Researcher: How can a small helical binder cover a methionine-rich patch while satisfying the charged groups around it? The target is a Cache domain-containing protein from a Gammaproteobacteria bacterium.

Target sequence: MKKTLLGLLALTAMTSSPAFAEEVPQAVYDIVPTLESWAADPAIIQAVTAANAEKKTQSMINTMDAEWQNFEGMSGVMTAMMNSDAAKKLLEYEQESGYCSEIFLTDNQGANVAMTVKTSDYWQGDEAKFTEAFKGDGQVFMGPVSYDDSTEAYLVQVSVPVMADGKKAGVLVVGVNLDMLE

Starting minibinder: SEEERERKRERILDLMEYQTEMHETGMADFERQIEKAEAEGNEEMAELLRGKREKATAGFIESMDDYREQLQ

Computed backbone of the complex, before any changes:
């Protein structure tokens, strides 16, 4: 009686993902639940809801964005966005976490609502940090890993949708300093 | 300590002075932008900016009240 041993040749297909040459570290994915909890803060939801009620036209947004880009220093609008109740909450999150280089908040049009540091643009609506997060019913979006010369650190912008009454209402954008994470 | 309490008090007073200067600069900038919108016949923009100015003033008053409370 010869027992024939059938050797199962398991062909393990090693799939390499070339898109991971500069992939976002796992540590960034691990903080997503924390960032989602910030986006669910009542002060954040209230600020976005109030901004959405303004019902700005794109022409008004474009005018404000041009003023923002050409203004040296801190305009009235910029100062208000850094001193609001929402901005104070974002600053608490930035300081308590220790790994955020910036945090800012947009409404449902991608227009700034609150920020911890002055952004280069008022309107984010044509940028991936907004458009990708606002796809479908809203989703988390991880930006590319980038080096920031001013902080001498690698950063990732993480976009988290702000949900109001079960609907996407705005976007929380968190600049994560990879050198401070962990 | 009394030195740490005094240093905290001085920091709060410095923040209040800074915030007041930023508020005054911001109000002048709001007025400039509102006047520009009015001169261009853009009443929708002027009204939006007036609303933002009102909210900025309310936020400034609230911040000053918070600082005053911390000084007591």
């Amino acid at each position: 009686m010869k027992k024939t041993l059938l050797g199962l040749l398991a062909l393990t297909a090693m799939t390499s993902s070339p898109a991971f040459a500069e992939e976002v570290p796992q540590a960034v994915y691990d903080i997503v639940p924390t960032l989602e909890s910030w986006a669910a803060d009542p002060a954040i939801i209230q600020a976005v809801t109030a901004a959405n009620a303004e019902k700005k036209t794109q022409s008004m947004i474009n005018t404000m964005d041009a003023e923002w880009q050409n203004f040296e220093g801190m305009s009235g609008v910029m100062t208000a966005m850094m001193n609001s109740d929402a901005a104070k909450k974002l600053l608490e999150y930035e300081q308590e976490s220790g790994y955020c280089s910036e945090i800012f908040l947009t409404d449902n049009q991608g227009a700034n609502v609150a920020m911890t540091v002055k952004t280069s643009d008022y309107w984010q609506g044509d940028e991936a940090k907004f458009t990708e997060a606002f796809k479908g019913d809203g989703q988390v979006f991880m930006g590319p890993v980038s080096y920031d010369d001013s902080t001498e650190a690698y950063l990732v912008q993480v976009s988290v949708p702000v949900m109001a009454d079960g609907k996407k209402a705005g976007v929380l954008v968190v600049g994560v300093n990879l050198d401070m994470l962990e | 300590s009394e030195e740490e309490r005094e240093r905290k008090r001085e920091r709060i007073l410095d923040l209040m002075e800074y915030q007041t200067e930023m508020h005054e600069t911001g109000m002048a900038d709001f007025e400039r932008q509102i006047e520009k919108a009015e001169a261009e016949g853009n009443e929708e923009m002027a009204e939006l900016l007036r609303g933002k100015r009102e909210k900025a003033t309310a936020g400034f008053i609230e911040s000053m009240d918070d600082y005053r409370e911390q000084l007591q």

Modeller: It must match greasy and polar surfaces together. Every structure and binding outcome here is computed, with nothing measured. The best design so far serves as the template for each candidate.

Researcher: Take these changes in the binder's second helix: L to T at position 49, K to M at 52, K to E at 55 and A to I at 56. K52 pairs with target E54 and lies against M64; the others only graze the target.

Modeller: Computed binding goes down sharply, and no reliable pose emerges. Removing two lysines near the target's acidic E54 and adding a glutamate may make the charges incompatible.

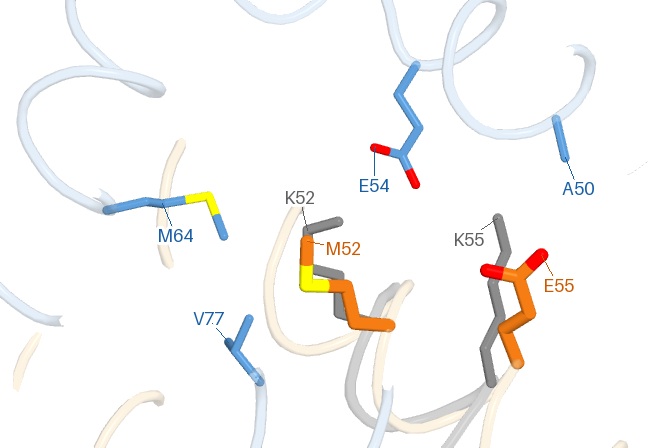
K to M at 52 and K to E at 55 near target E54 and M64, with old side chains gray, new ones orange and target residues blue. Dashes in these pictures mark polar contacts in a single prediction; the text follows the consensus of the predictions, so the two can differ.

Researcher: What about Q to R at position 19, M to V at 22, F to W at 30 and M to F at 45? Q19 hydrogen-bonds to target N83, M22 touches M74, F30 covers G76 and V77, and M45 meets M60, T63 and M64.

Modeller: That is expected to reduce affinity. W30 and F45 keep the same partners and R19 still binds N83, but V22 trades M74 for T79 and N83. Binder S63 loses its hydrogen bond to target K88. Perhaps the bulkier rings seat less well.

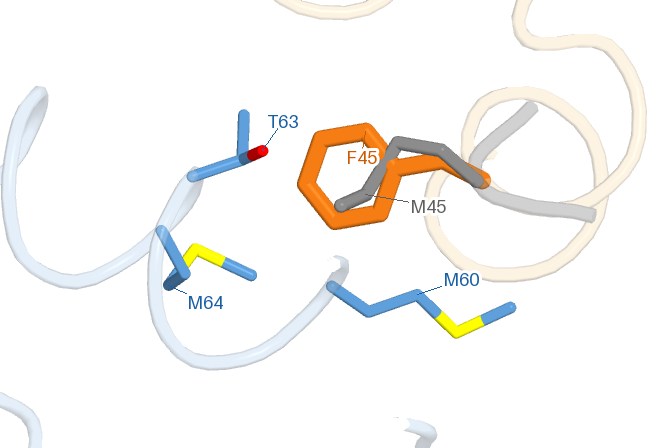
M to F at 45, with target M60, T63 and M64.

Researcher: Consider K to Y at position 52 and D to S at 66. K52 has its E54 salt bridge and M64 contact, while D66 brushes target K88.

Modeller: These are predicted to boost binding, and both enter the template. Y52 hydrogen-bonds to target E54 and nestles against M64, A80 and M81. Tyrosine plausibly suits this spot by offering a ring to the methionines and a hydroxyl to the polar edge. S66 makes no lasting contact, though its contribution cannot be separated.

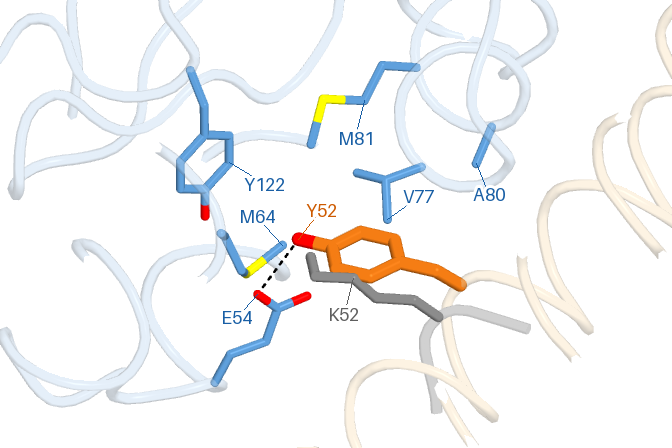
K to Y at 52, with target E54, M64, A80 and M81.

Researcher: Suppose we change D to M at position 29, F to I at 30, L to Y at 48 and F to H at 60. D29 touches target F71 and S75 and hydrogen-bonds to the G76 backbone, beside F30's contact. L48 meets E54, K56, M60 and M64; F60 skims N83.

Modeller: By the model, this is far less likely to bind, with no dependable placement. Methionine cannot reproduce the aspartate's hydrogen bond, and tyrosine may crowd the leucine's space.

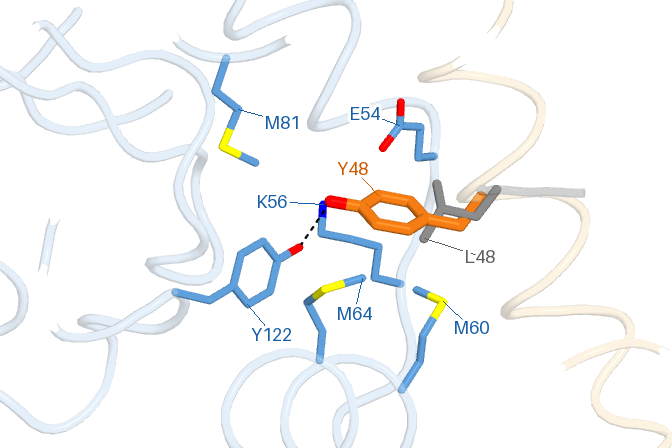
L to Y at 48, with target E54, K56, M60 and M64.

Researcher: How about R to V at position 32, M to R at 45, L to A at 48 and E to R at 62? R32 pairs with target E67, M45 and L48 cover M60 and M64, and E62 pairs with K88 but sits near the like-charged D85.

Modeller: Computed binding falls steeply, and the binder shifts. R45 forms a salt bridge with target E67 and R62 with D85, while V32 and A48 lose touch. The new charge pairs apparently cannot replace hydrophobic cover over the methionines.

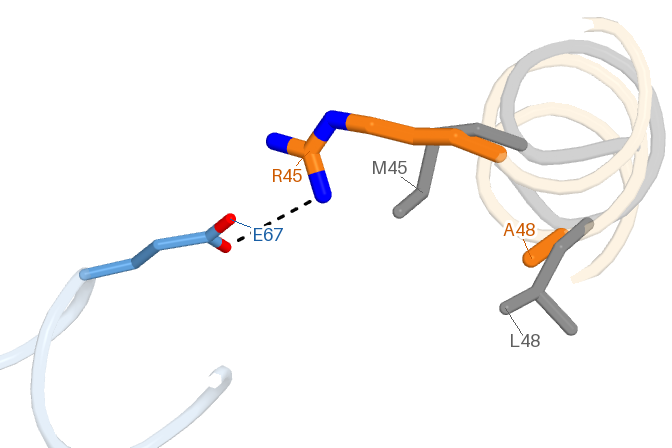
M to R at 45 and L to A at 48, with target E67 and the old binder overlaid on the new pose.

Researcher: Now take M to N at position 45, L to W at 48, L to R at 49 and G to S at 59. M45 and L48 cover that same patch, L49 grazes target V77, and G59's backbone hydrogen-bonds to K88.

Modeller: A large loss of affinity is expected. W48 reaches target M60, M64, V77 and Y122, and R49 pairs with E67. However, N45 hardly makes contact, and the hydrogen bonds from binder positions 52 and 59 disappear. Those losses probably outweigh the additions.

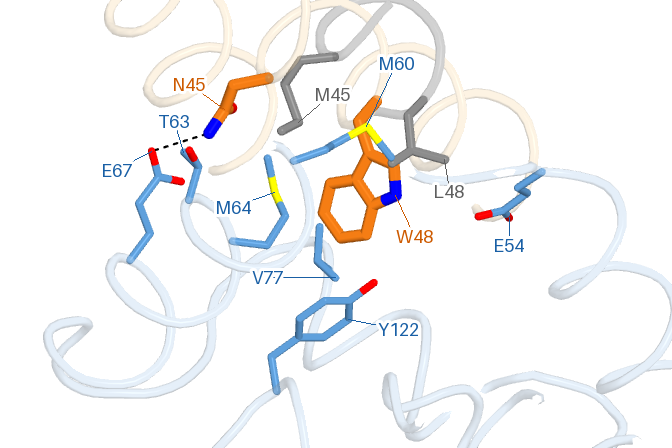
L to W at 48 and M to N at 45, with target M60, T63, M64 and Y122.

Researcher: What of F to L at position 60 and E to L at 62? F60 skims target N83, and E62 lies between D85 and K88.

Modeller: The pair is predicted to diminish binding. L60 makes no regular contact, L62 just brushes D85, and binder Y52 leaves target A80. Leucine at 62 removes the repulsion but also the salt bridge, likely leaving this charged edge without a partner.

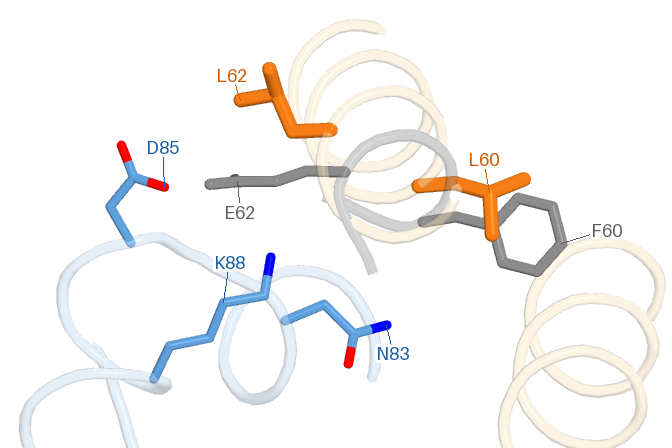
E to L at 62 and F to L at 60, with target N83, D85 and K88.

Researcher: Consider Q to D at position 19, A to L at 56, T to I at 57 and E to S at 62. In this template Q19 and T57 lack steady partners. A56 touches target A80 and its backbone bonds to N83; E62 still lies by D85 and K88.

Modeller: Computed binding goes up, and all four changes join the template. L56 rests against target T79 and A80, S62 hydrogen-bonds to D85, and Y52 switches its hydrogen bond from E54 to Y122. D19 and I57 make no persistent contact. Fuller packing and a neutral donor beside the aspartate are plausible reasons, though neither is isolated.

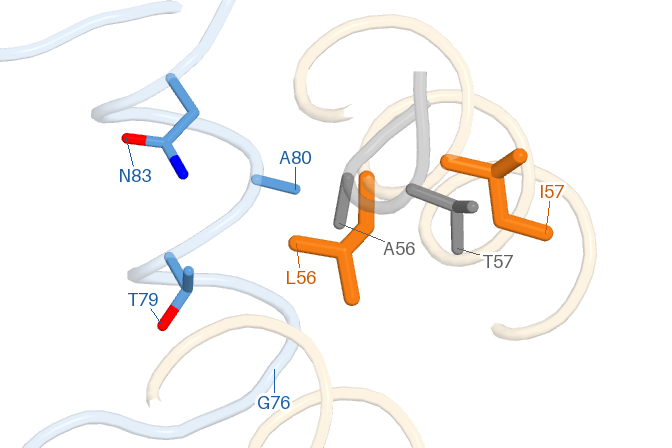
A to L at 56 and T to I at 57, with target T79, A80 and N83.

Researcher: And D to E at position 29, F to M at 30, G to V at 59 and S to T at 63? D29 and F30 hold the target's F71 to V77 stretch, while G59 and S63 hydrogen-bond to K88.

Modeller: The model makes this much less likely to bind. E29 retains only target F71, M30 only G76, and V59 meets N83. Both bonds to K88 vanish. Even the conservative changes seem to upset close-fitting geometry.

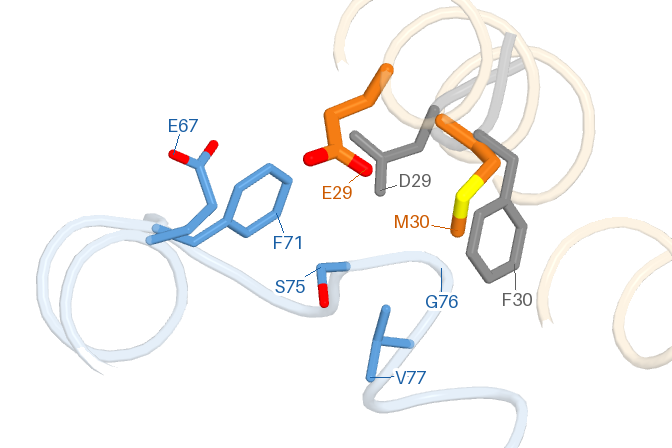
D to E at 29 and F to M at 30, with target F71, S75, G76 and V77.

Researcher: Take M to Y at position 45, L to M at 48, L to F at 49 and S to E at 63. M45 and L48 cover target M60 and M64, L49 grazes M64 and V77, and S63 bonds to K88.

Modeller: Binding is predicted to diminish greatly, and the pose becomes unreliable. Two added rings might overfill the methionine patch, but no trustworthy contacts show this.

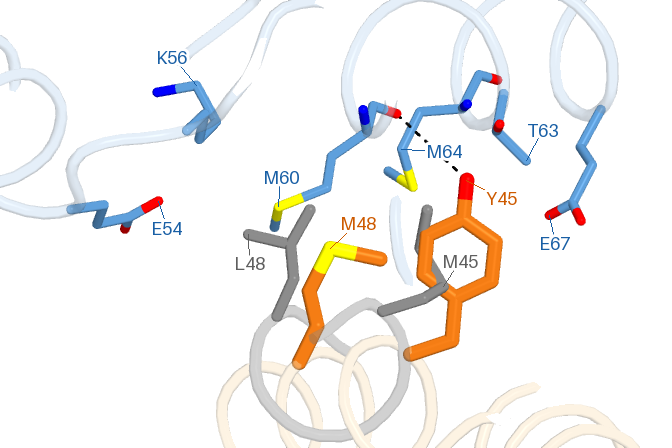
M to Y at 45 and L to M at 48, with target M60, T63 and M64.

Researcher: What happens with D to Y at position 29 and L to F at 56? D29 bonds to the target's G76 backbone, and L56 lies against T79 and A80.

Modeller: Expected affinity drops heavily, with no credible pose. Tyrosine probably cannot fit where the short aspartate approaches the backbone, though F56 may share the blame.

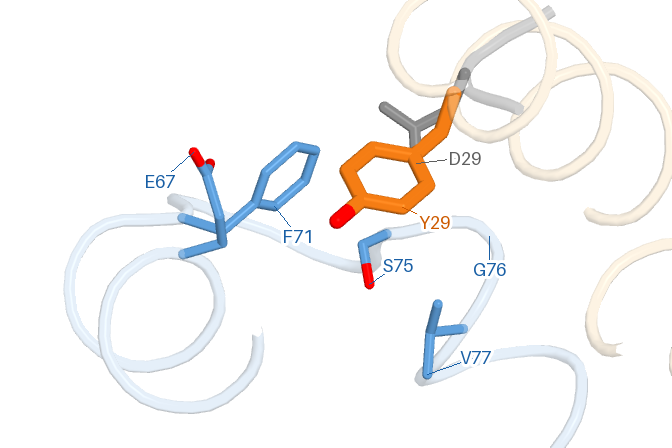
D to Y at 29, overlaid on the template's pose, with target F71, S75 and G76.

Researcher: Consider F to T at position 30, K to H at 36, E to V at 44 and M to I at 45. F30 covers target G76 and V77, K36 currently lacks a steady partner, and E44 and M45 both touch M60.

Modeller: Computed binding goes far down, and the complex is uncertain. Shorter, branched side chains may fail to reach either hydrophobic surface.

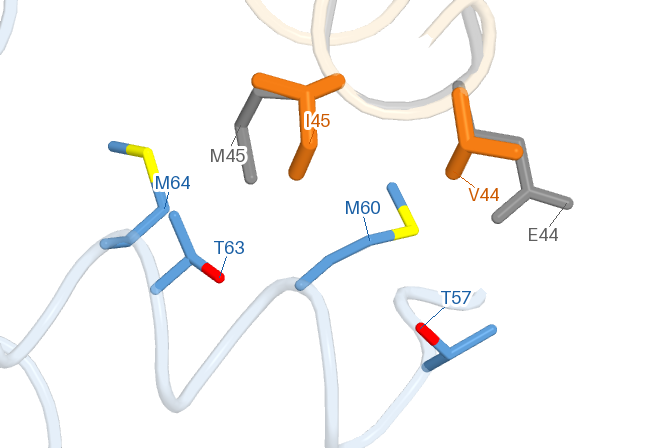
M to I at 45 and E to V at 44, overlaid on the template's pose, with target M60, T63 and M64.

Researcher: How do L to M at position 49 and L to F at 56 fare? L49 grazes target M64 and V77; L56 meets T79 and A80.

Modeller: They are expected to reduce affinity. M49 engages M64 and V77 more fully, and F56 keeps the leucine's partners. Yet binder L48 and Y52 both leave M64, and Y52 leaves M81, suggesting that the new side chains displace useful neighbours.

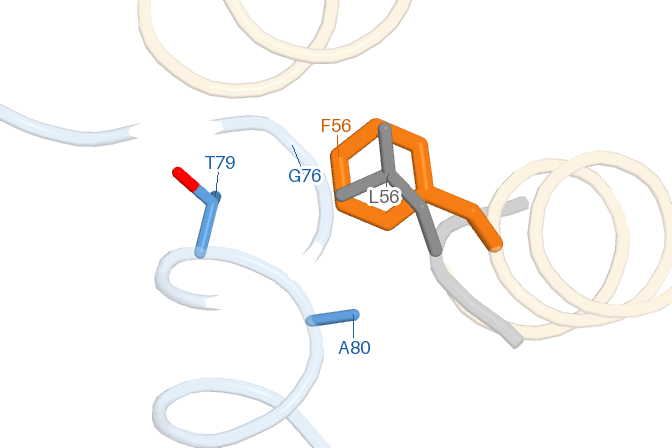
L to F at 56, with target G76, T79 and A80.

Researcher: What about F to Y at position 30 and G to L at 59? F30 lies over target G76 and V77, and G59's backbone bonds to K88.

Modeller: This is far less likely to bind, by the model. Y30 adds hydrogen bonds to the G76 and V77 backbone, and L59 touches A80. But 59 loses K88, and binder M45 and L48 pull away from target M64. Bulk at 59 may lever the helix off.

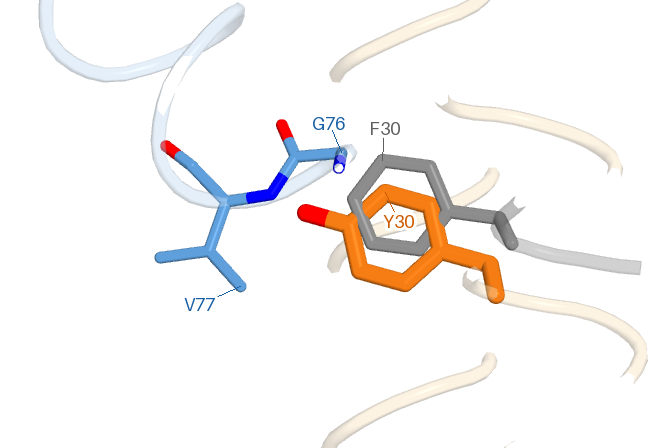
F to Y at 30, with target G76 and V77.

Researcher: Take F to I at position 30 with L to F at 56. F30 touches target G76 and V77, and L56 touches T79 and A80.

Modeller: Computed binding declines sharply. I30 loses V77, while F56 adds G76 to its contacts. A ring at 56 apparently cannot compensate for removing the one at 30.

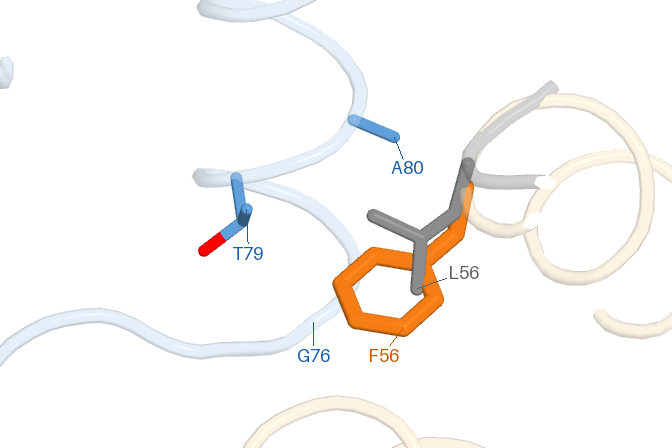
F to I at 30 and L to F at 56, with target G76, T79 and A80.

Researcher: Which design comes out best?

Modeller: The template carrying D19, Y52, L56, I57, S62 and S66. It is expected to enhance affinity over the start, and its modelled interface is confident.

Final sequence: SEEERERKRERILDLMEYDTEMHETGMADFERQIEKAEAEGNEEMAELLRGYREKLIAGFISSMDSYREQLQ

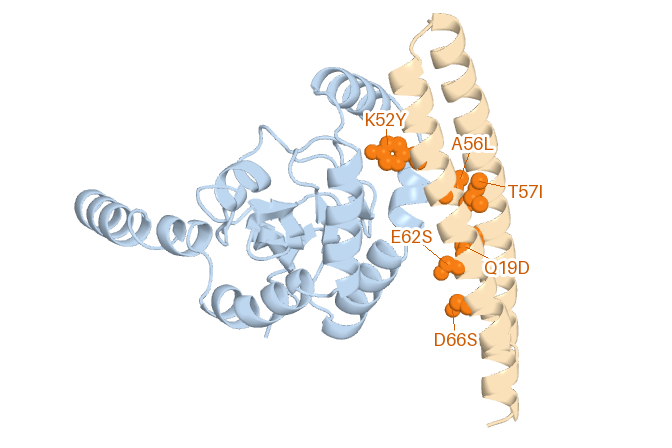
The final complex, with the target pale blue, the binder pale orange and side chains differing from the start as orange spheres.

Researcher: What does this target want from a binder?

Modeller: Changes came in groups, so individual preferences are inferences. The predictions favor aliphatic M45 and L48 over target M60 and M64, with Y52 against M64, V77 and M81, its hydroxyl reaching Y122. They favor a medium-sized leucine at 56 against T79 and A80. On the first helix, they favor M22 against M74, a short aspartate at 29 for the G76 backbone, and phenylalanine at 30 over G76 and V77. At the charged edge, small residues fare best: G59 and S63 for target K88, and S62 for D85.

They disfavor polar or aromatic replacements at 45, rings at 48 and 56, any side chain tried at 59, and new salt bridges gained at the cost of covering the methionines.